Reshaping a nanobody against the cobalamin biosynthesis protein CbiX

This site on bacterial CbiX poses a problem of mixed chemistry. A loop carrying two prolines and a phenylalanine offers nonpolar surface, while the helices around it present histidines, amides and charges of both signs. A binder has to cover the first without burying polar groups that lack a partner. Every structure and binding outcome here came from computation, and nothing was measured.

Target: MRAILLLGHGSKADGANQSMYQIAQLIKEKGGYETVECAFLGLSPPFIHHGIERCVSQGAREIIVIPYFLLAGEHVRRDLPKKVDEEKEKYPETDIILGPPIGFHPKLAEIILERINEVDGHNKRSQRY

Starting nanobody: QVQLAETGGGLVQPGGARTLSCAASESISSFNIMGWYRQAPGKPRELVAEIASDGDTYYGDSLKGRFTISRDNAANTVNLQMNNLAPEDTALYYCNAIRREGLRDKNYWGQGTQVTVSS

Backbone model:
Amino acid sequence: MRAILLLGHGSKADGANQSMYQIAQLIKEKGGYETVECAFLGLSPPFIHHGIERCVSQGAREIIVIPYFLLAGEHVRRDLPKKVDEEKEKYPETDIILGPPIGFHPKLAEIILERINEVDGHNKRSQRY
Amino acid sequence: QVQLAETGGGLVQPGGARTLSCAASESISSFNIMGWYRQAPGKPRELVAEIASDGDTYYGDSLKGRFTISRDNAANTVNLQMNNLAPEDTALYYCNAIRREGLRDKNYWGQGTQVTVSS
């Protein structure tokens, strides 16, 4: 079974990560995945090791880690592959793959334009759920 | 309303030892993971140690071998034994608990207890 692990930066505020969980649910529904989990690099758990363990405990033999970042600093770019490699060593029978971050994507420009239009007051909804 | 209360902080001589204790207002078995974090002045908060409900432990990268986390179900506490303390261990130490609620993870934090290692 292939599982998806979305990996965000994290936030101190309770509920601040709710949008990422909402995206995870949509990926599960639209992609037909049995397991889509969220984890965070810092500030508050769950961290990468928690997310990987949860995927494995649900029967995953392949885990695709997608960094939920628009921007990644030098330390994240260097340290994240190492953290994933540590998990690979812990779970040698599971194929753990670090995918590309969100980064640049043309659809992000479309999202930004939609948010700009919401400022004009022509759309009563500020977010999609 | 989950509350976590840390005790055991204070001033310690270099090379000394100290045990921190985290008491919870609910059974500690109701949480999936409990752990200790620390934050030194001017630095981000970092994981020190954690313990899962099944007893599995995980330690932060810089702390192997000196710190031990344990669970005491009878006392309803999660404890951090700190040995061979050094000035770099000076920080505010926080208790954390994670409970899976539905499809989401809920974090609970204590107010923290200060550990100061004198120079």
């Amino acid at each position: 079974m292939r599982a998806i692990l979305l990996l965000g930066h994290g936030s101190k505020a309770d509920g601040a990560n709710q949008s990422m969980y909402q995206i995870a649910q949509l990926i599960k529904e639209k992609g037909g995945y049995e397991t889509v989990e969220c984890a965070f690099l810092g500030l508050s758990p769950p961290f990468i090791h928690h997310g990987i363990e949860r995927c494995v405990s649900q029967g995953a033999r392949e885990i695709i880690v997608i960094p939920y970042f628009l921007l990644a600093g030098e330390h994240v770019r260097r340290d994240l592959p190492k953290k994933v490699d540590e998990e690979k060593e812990k779970y040698p029978e599971t194929d753990i793959i670090l995918g590309p971050p969100i980064g640049f994507h043309p659809k992000l420009a479309e999202i930004i334009l939609e948010r700009i239009n919401e400022v004009d007051g022509h759309n009563k909804r500020s977010q999609r759920y | 309303q989950v509350q976590l209360a840390e005790t055991g902080g204070g001033l310690v001589q270099p090379g000394g030892a100290r045990t921190l204790s985290c008491a919870a207002s609910e059974s500690i078995s109701s949480f999936n993971i409990m752990g200790w974090y620390r934050q030194a002045p001017g630095k981000p908060r970092e994981l020190v140690a954690e313990i899962a409900s099944d007893g599995d432990t995980y330690y932060g990268d810089s702390l192997k071998g000196r710190f031990t986390i344990s669970r005491d179900n009878a006392a309803n506490t999660v404890n951090l034994q700190m040995n061979n303390l050094a000035p770099e261990d000076t920080a505010l130490y926080y208790c954390n608990a994670i409970r899976r609620e539905g499809l989401r993870d809920k974090n609970y934090w204590g107010q923290g207890t200060q550990v100061t290692v004198s120079s």

Numbering runs sequentially along each chain, without an antibody scheme. The starting nanobody was the first running best.

1. Tyr58Phe/Asn107Asp altered a CDR2 residue resting on target His49 and a CDR3 residue hydrogen bonded to the backbone of target Pro45. Against the running best, the pair was predicted to make a poorer binder. No reliable complex emerged. Aspartate cannot donate a hydrogen bond as asparagine can, which may have mattered, though so might the missing tyrosine hydroxyl.

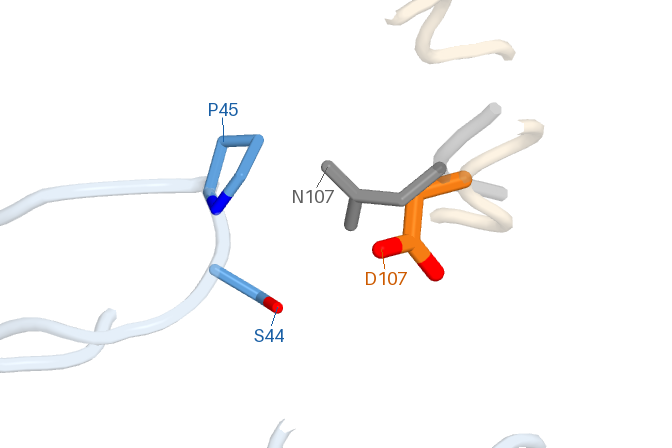
Asn107Asp beside target Ser44 and Pro45, with the old side chain gray, the new one orange and target residues blue. Here and below, any dashes link polar atoms that lie close in one sampled model; the discussion ignores those that don't recur across predictions.

2. Asn96Arg/Ile98Thr changed two CDR3 residues at target Pro45, which Asn96 grazed and Ile98 lay against. Predicted affinity decreased relative to the running best. The binding mode became uncertain. Either a bulky charge or the loss of nonpolar surface could have suited the proline ring badly.

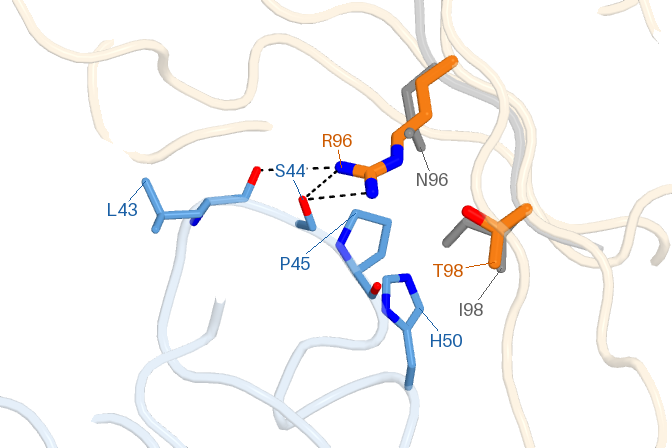
Asn96Arg/Ile98Thr with target Leu43, Ser44, Pro45 and His50.

3. Arg104His/Asn107Phe replaced a CDR3 arginine lying against target Gln18 and Tyr21, along with the asparagine bonded to Pro45. This variant was expected to lose affinity. It could not be placed dependably. Phenylalanine has no side-chain donor and histidine lacks arginine's reach, so both were plausible causes.

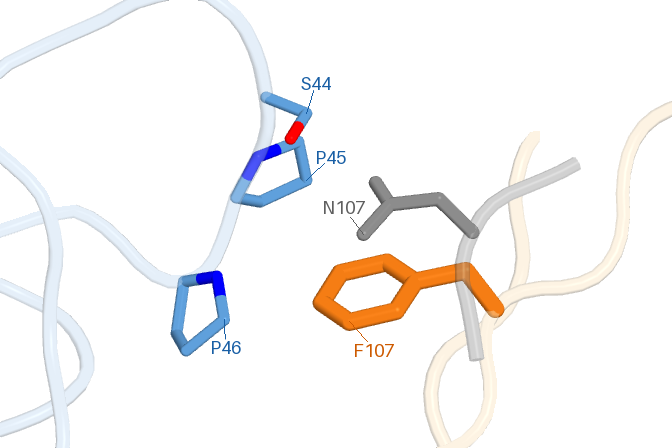
Asn107Phe near target Ser44, Pro45 and Pro46.

4. Ala52Met/Ile98Tyr enlarged a CDR2 residue with no steady contact and the isoleucine on target Pro45. The result was predicted to be a better binder, and it became the running best. Tyr98 covered both Pro45 and Pro46, while Met52 just reached target His50. The nanobody shifted, bringing its Arg100 onto target Tyr21 and its Asp54 near target Glu53, and giving up a salt bridge from its Asp105 to target Arg54. Aromatic rings stack well on prolines, a likely benefit, although neither replacement was tested alone.

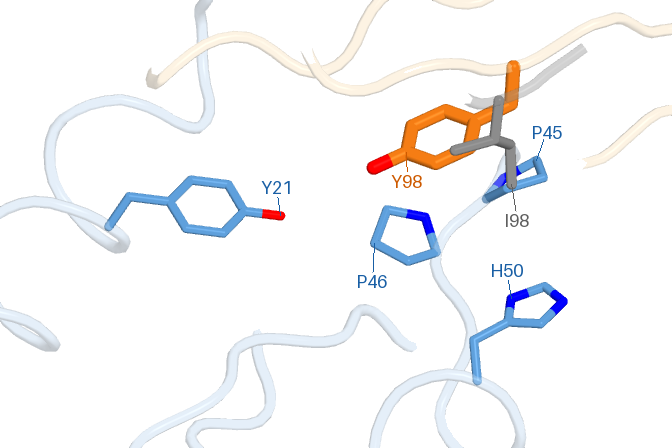
Ile98Tyr among target Tyr21, Pro45, Pro46 and His50.

5. Ser53Ile/Asn107His changed a CDR2 serine without a steady partner and the asparagine that now touched target Ser44 while bonding to Pro45. Modelled affinity fell sharply from the running best. No trustworthy placement remained. Histidine can donate a hydrogen bond, but its ring may have presented the donor badly, or isoleucine may have disturbed CDR2.

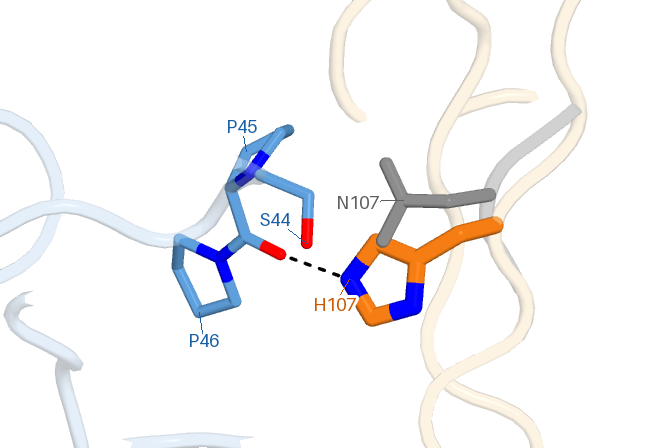
Asn107His next to target Ser44, Pro45 and Pro46.

6. Arg100Asn shortened the CDR3 side chain lying against target Tyr21. The variant was predicted to lose a great deal of affinity. Its position on the target was unresolved. This lone replacement suggested that arginine's long chain and flat, charged tip suited the aromatic ring in a way a short amide could not.

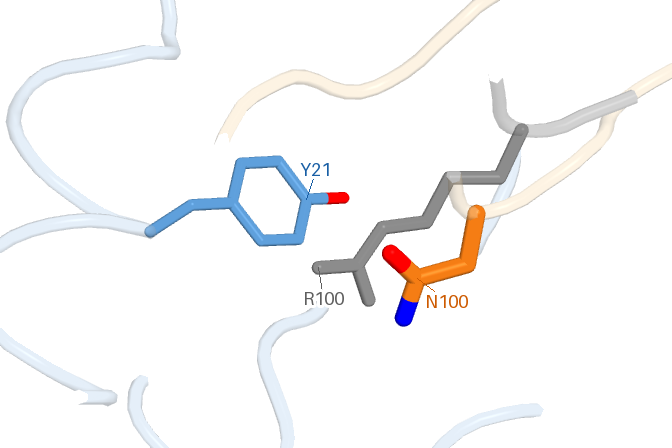
Arg100Asn beside target Tyr21.

7. Asp54Asn removed a CDR2 negative charge close to target Glu53. It was predicted to yield a better binder and was carried forward. Asn54 made only light contact with Glu53. Because the two side chains are nearly the same size, relief of charge repulsion was the simplest explanation.

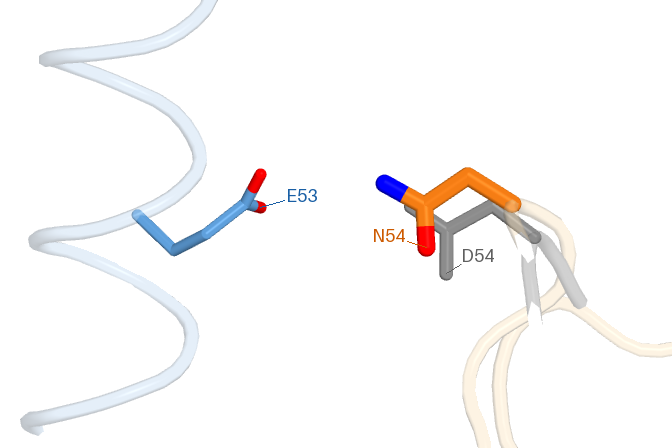
Asp54Asn beside target Glu53.

8. Asn96Tyr/Arg104Lys replaced an asparagine now resting on target Pro45 and an arginine against target Gly15 and Gln18. Computed affinity dropped steeply relative to the running best. The complex was too uncertain to interpret. Tyrosine may have crowded the proline loop, and lysine kept arginine's charge but not its broad, flat end.

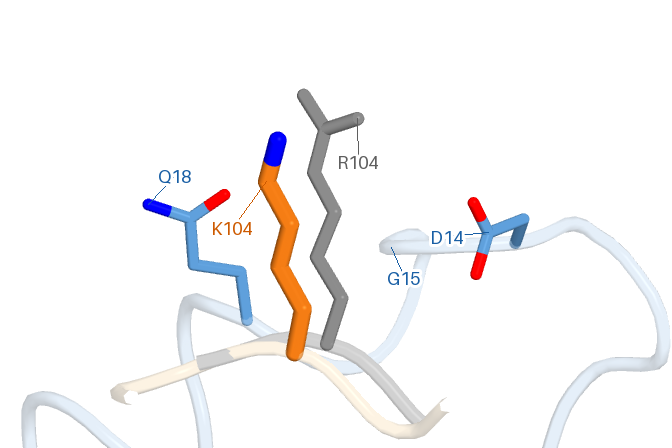
Arg104Lys near target Asp14, Gly15 and Gln18.

9. Arg104Lys/Asp105Ser combined the same lysine with a change to the CDR3 aspartate that hydrogen bonded to target Asn17 and Tyr21 and touched Pro46. This variant was expected to lose much of its affinity. Lys104 only brushed Gln18, and Ser105 kept Tyr21 but lost Asn17 and Pro46. The binder's Arg100 also left Tyr21 and paired with target Glu37. The shorter side chains probably loosened CDR3's hold on this helix.

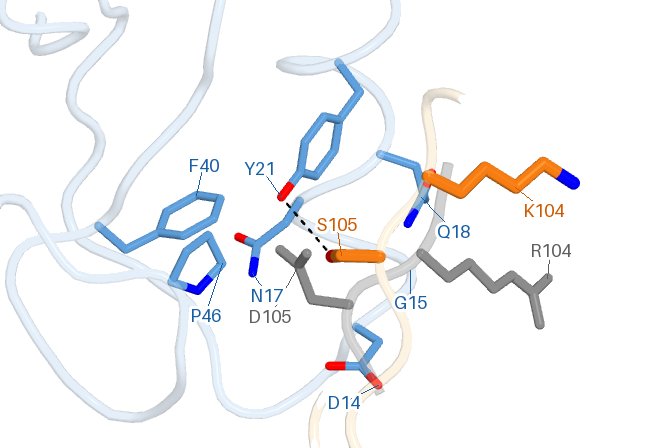
Arg104Lys/Asp105Ser with target Asp14, Gly15, Asn17, Gln18, Tyr21, Phe40 and Pro46.

10. Asn54Tyr put a ring where the binder lightly touched target Glu53. Against the running best, it was predicted to make a much poorer binder. No credible arrangement was found. Tyrosine is neutral too, so removing charge was apparently not enough, and the position probably needed a compact side chain.

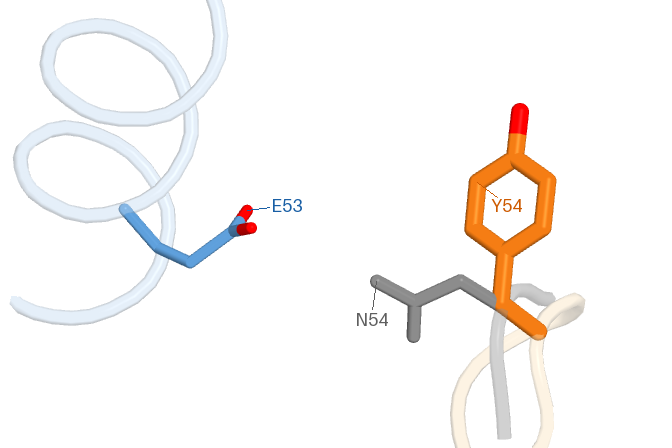
Asn54Tyr beside target Glu53.

11. Glu50Thr/Asn107Gln changed a CDR2 glutamate hydrogen bonded to target His49 and His50, plus the asparagine bonded to Pro45. Predicted affinity increased, making this the running best. Thr50 kept only the His50 bond, while Gln107 preserved the backbone bond and lay against Pro45. The binder's Ile33 gained both prolines and its framework Leu47 met target Phe47, though a few contacts elsewhere lapsed. A smaller residue at 50 and a longer amide at 107 may have let the nonpolar surfaces settle together, but their shares could not be separated.

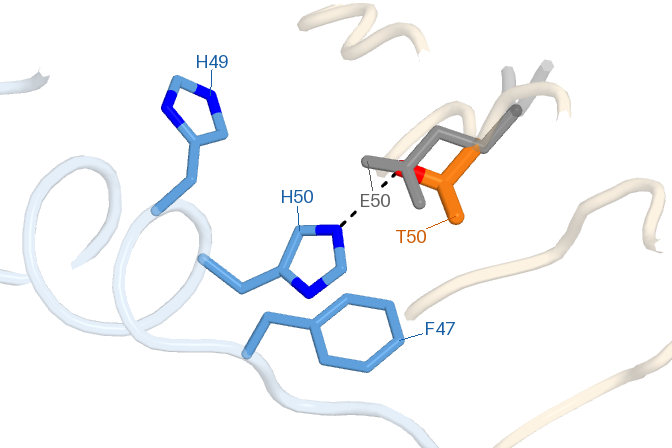
Glu50Thr with target Phe47, His49 and His50.

12. Asp56Asn/Gln107Val altered a CDR2 aspartate that hydrogen bonded to target His49 while sitting near Glu53, and the glutamine bonded to Pro45. The variant was predicted to lose affinity heavily. Asn56 bonded to Glu53 instead of His49, and Val107 merely skimmed Ser44 and Pro45. Losing the two original bonds, or either one, probably outweighed any relief of repulsion.

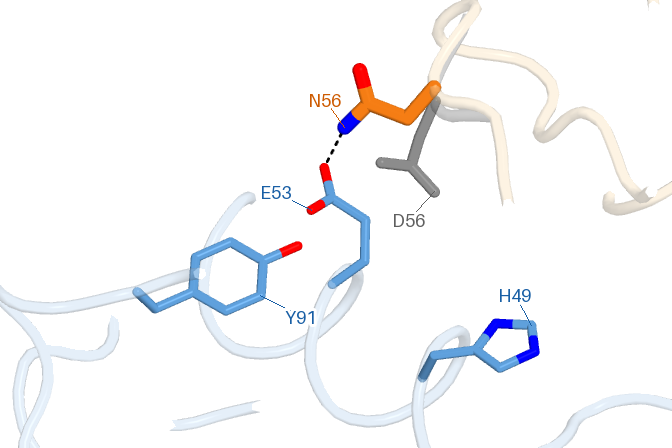
Asp56Asn near target His49, Glu53 and Tyr91.

13. Thr57Gln lengthened a CDR2 residue in marginal contact with target His49. It was predicted to leave binding about unchanged, and was not kept. Gln57 was just as peripheral, so the extra length apparently found nothing useful.

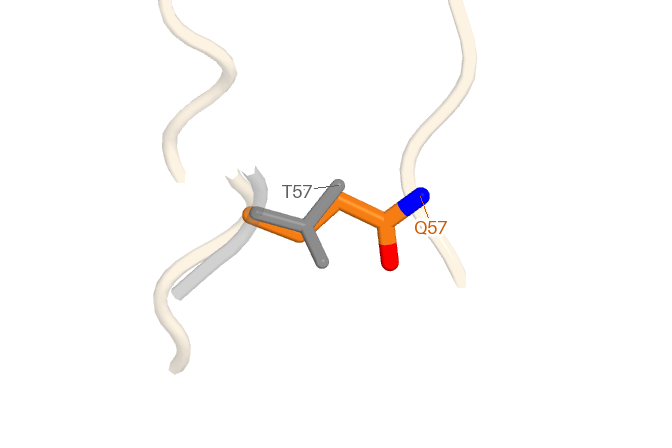
Thr57Gln, with no target residue close enough to be drawn.

14. Tyr58Gly/Asn96Leu removed the ring lying on target Phe47 and His49 and replaced an asparagine grazing Pro45. Modelled affinity decreased greatly from the running best. The nanobody had no well-defined position. Stripping away the aromatic contact was a likely cause, though leucine may also have fitted badly.

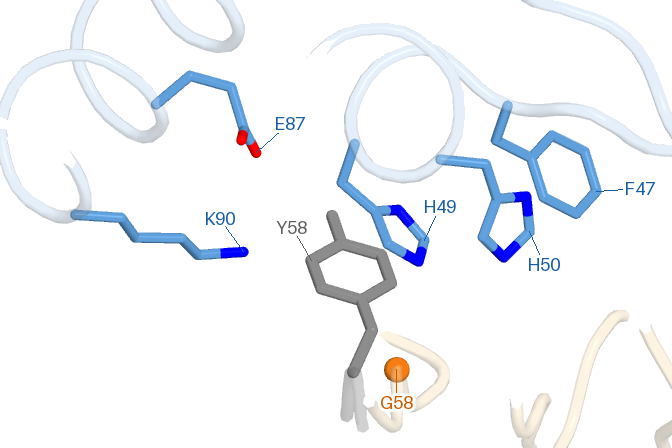
Tyr58Gly with target Phe47, His49, His50, Glu87 and Lys90.

15. Arg100Tyr/Asp105Pro changed two residues on target Tyr21, the aspartate also bonding to Asn17. This variant was expected to lose a large amount of affinity. Tyr100 lay against target Arg54 instead, and Pro105 touched Tyr21 but made neither hydrogen bond. Proline may also have bent CDR3 unfavorably, and either replacement could have weakened the grip on Tyr21.

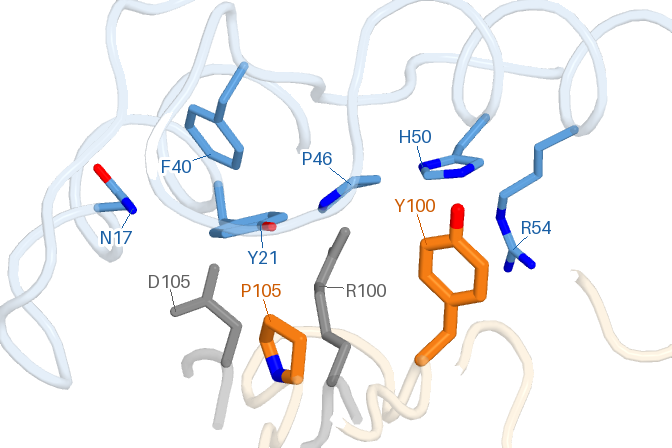
Arg100Tyr/Asp105Pro with target Asn17, Tyr21, Phe40, Pro46, His50 and Arg54.

The overall best was design 11, carrying Glu50Thr/Ala52Met/Asp54Asn/Ile98Tyr/Asn107Gln. It was predicted to bind far better than the start, with a confidently modelled interface.

Final nanobody: QVQLAETGGGLVQPGGARTLSCAASESISSFNIMGWYRQAPGKPRELVATIMSNGDTYYGDSLKGRFTISRDNAANTVNLQMNNLAPEDTALYYCNAYRREGLRDKQYWGQGTQVTVSS

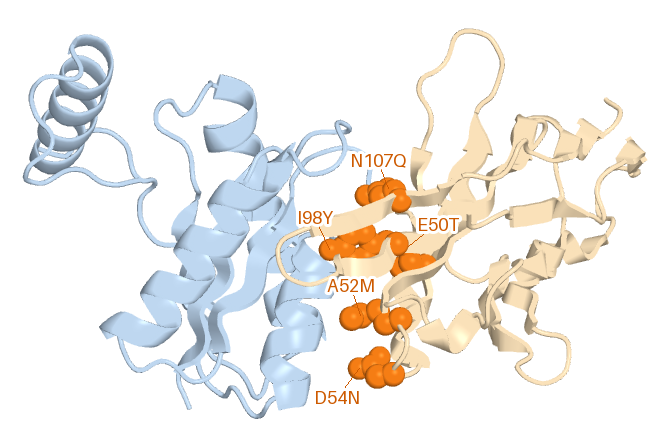
The whole final complex, with the target pale blue, the binder pale orange and side chains that differ from the start as orange spheres.

The predictions favored covering the target's Pro45, Pro46 and Phe47 with nonpolar and aromatic side chains, supplied by binder Ile33, Tyr37, Leu47, Tyr58 and Tyr98. They also favored an amide at binder position 107 to bond with the Pro45 backbone, although that position was never changed alone. On one flank, binder Arg100 lay against target Tyr21, Asp105 bonded to Asn17 and Tyr21, and Lys106 paired with Asp14. On the other, binder Thr50 and Asp56 bonded to target His50 and His49, with Met52 against the same helix and a small, neutral Asn54 facing Glu53.

The clearest things to avoid, judging from single replacements, were an acid or a bulky ring at binder position 54 and a short side chain at 100. Every design that altered binder Tyr58, Asn96, Arg104 or Asp105 was also predicted to bind less well, but each carried two replacements, so the case for preserving any one of those residues was less certain.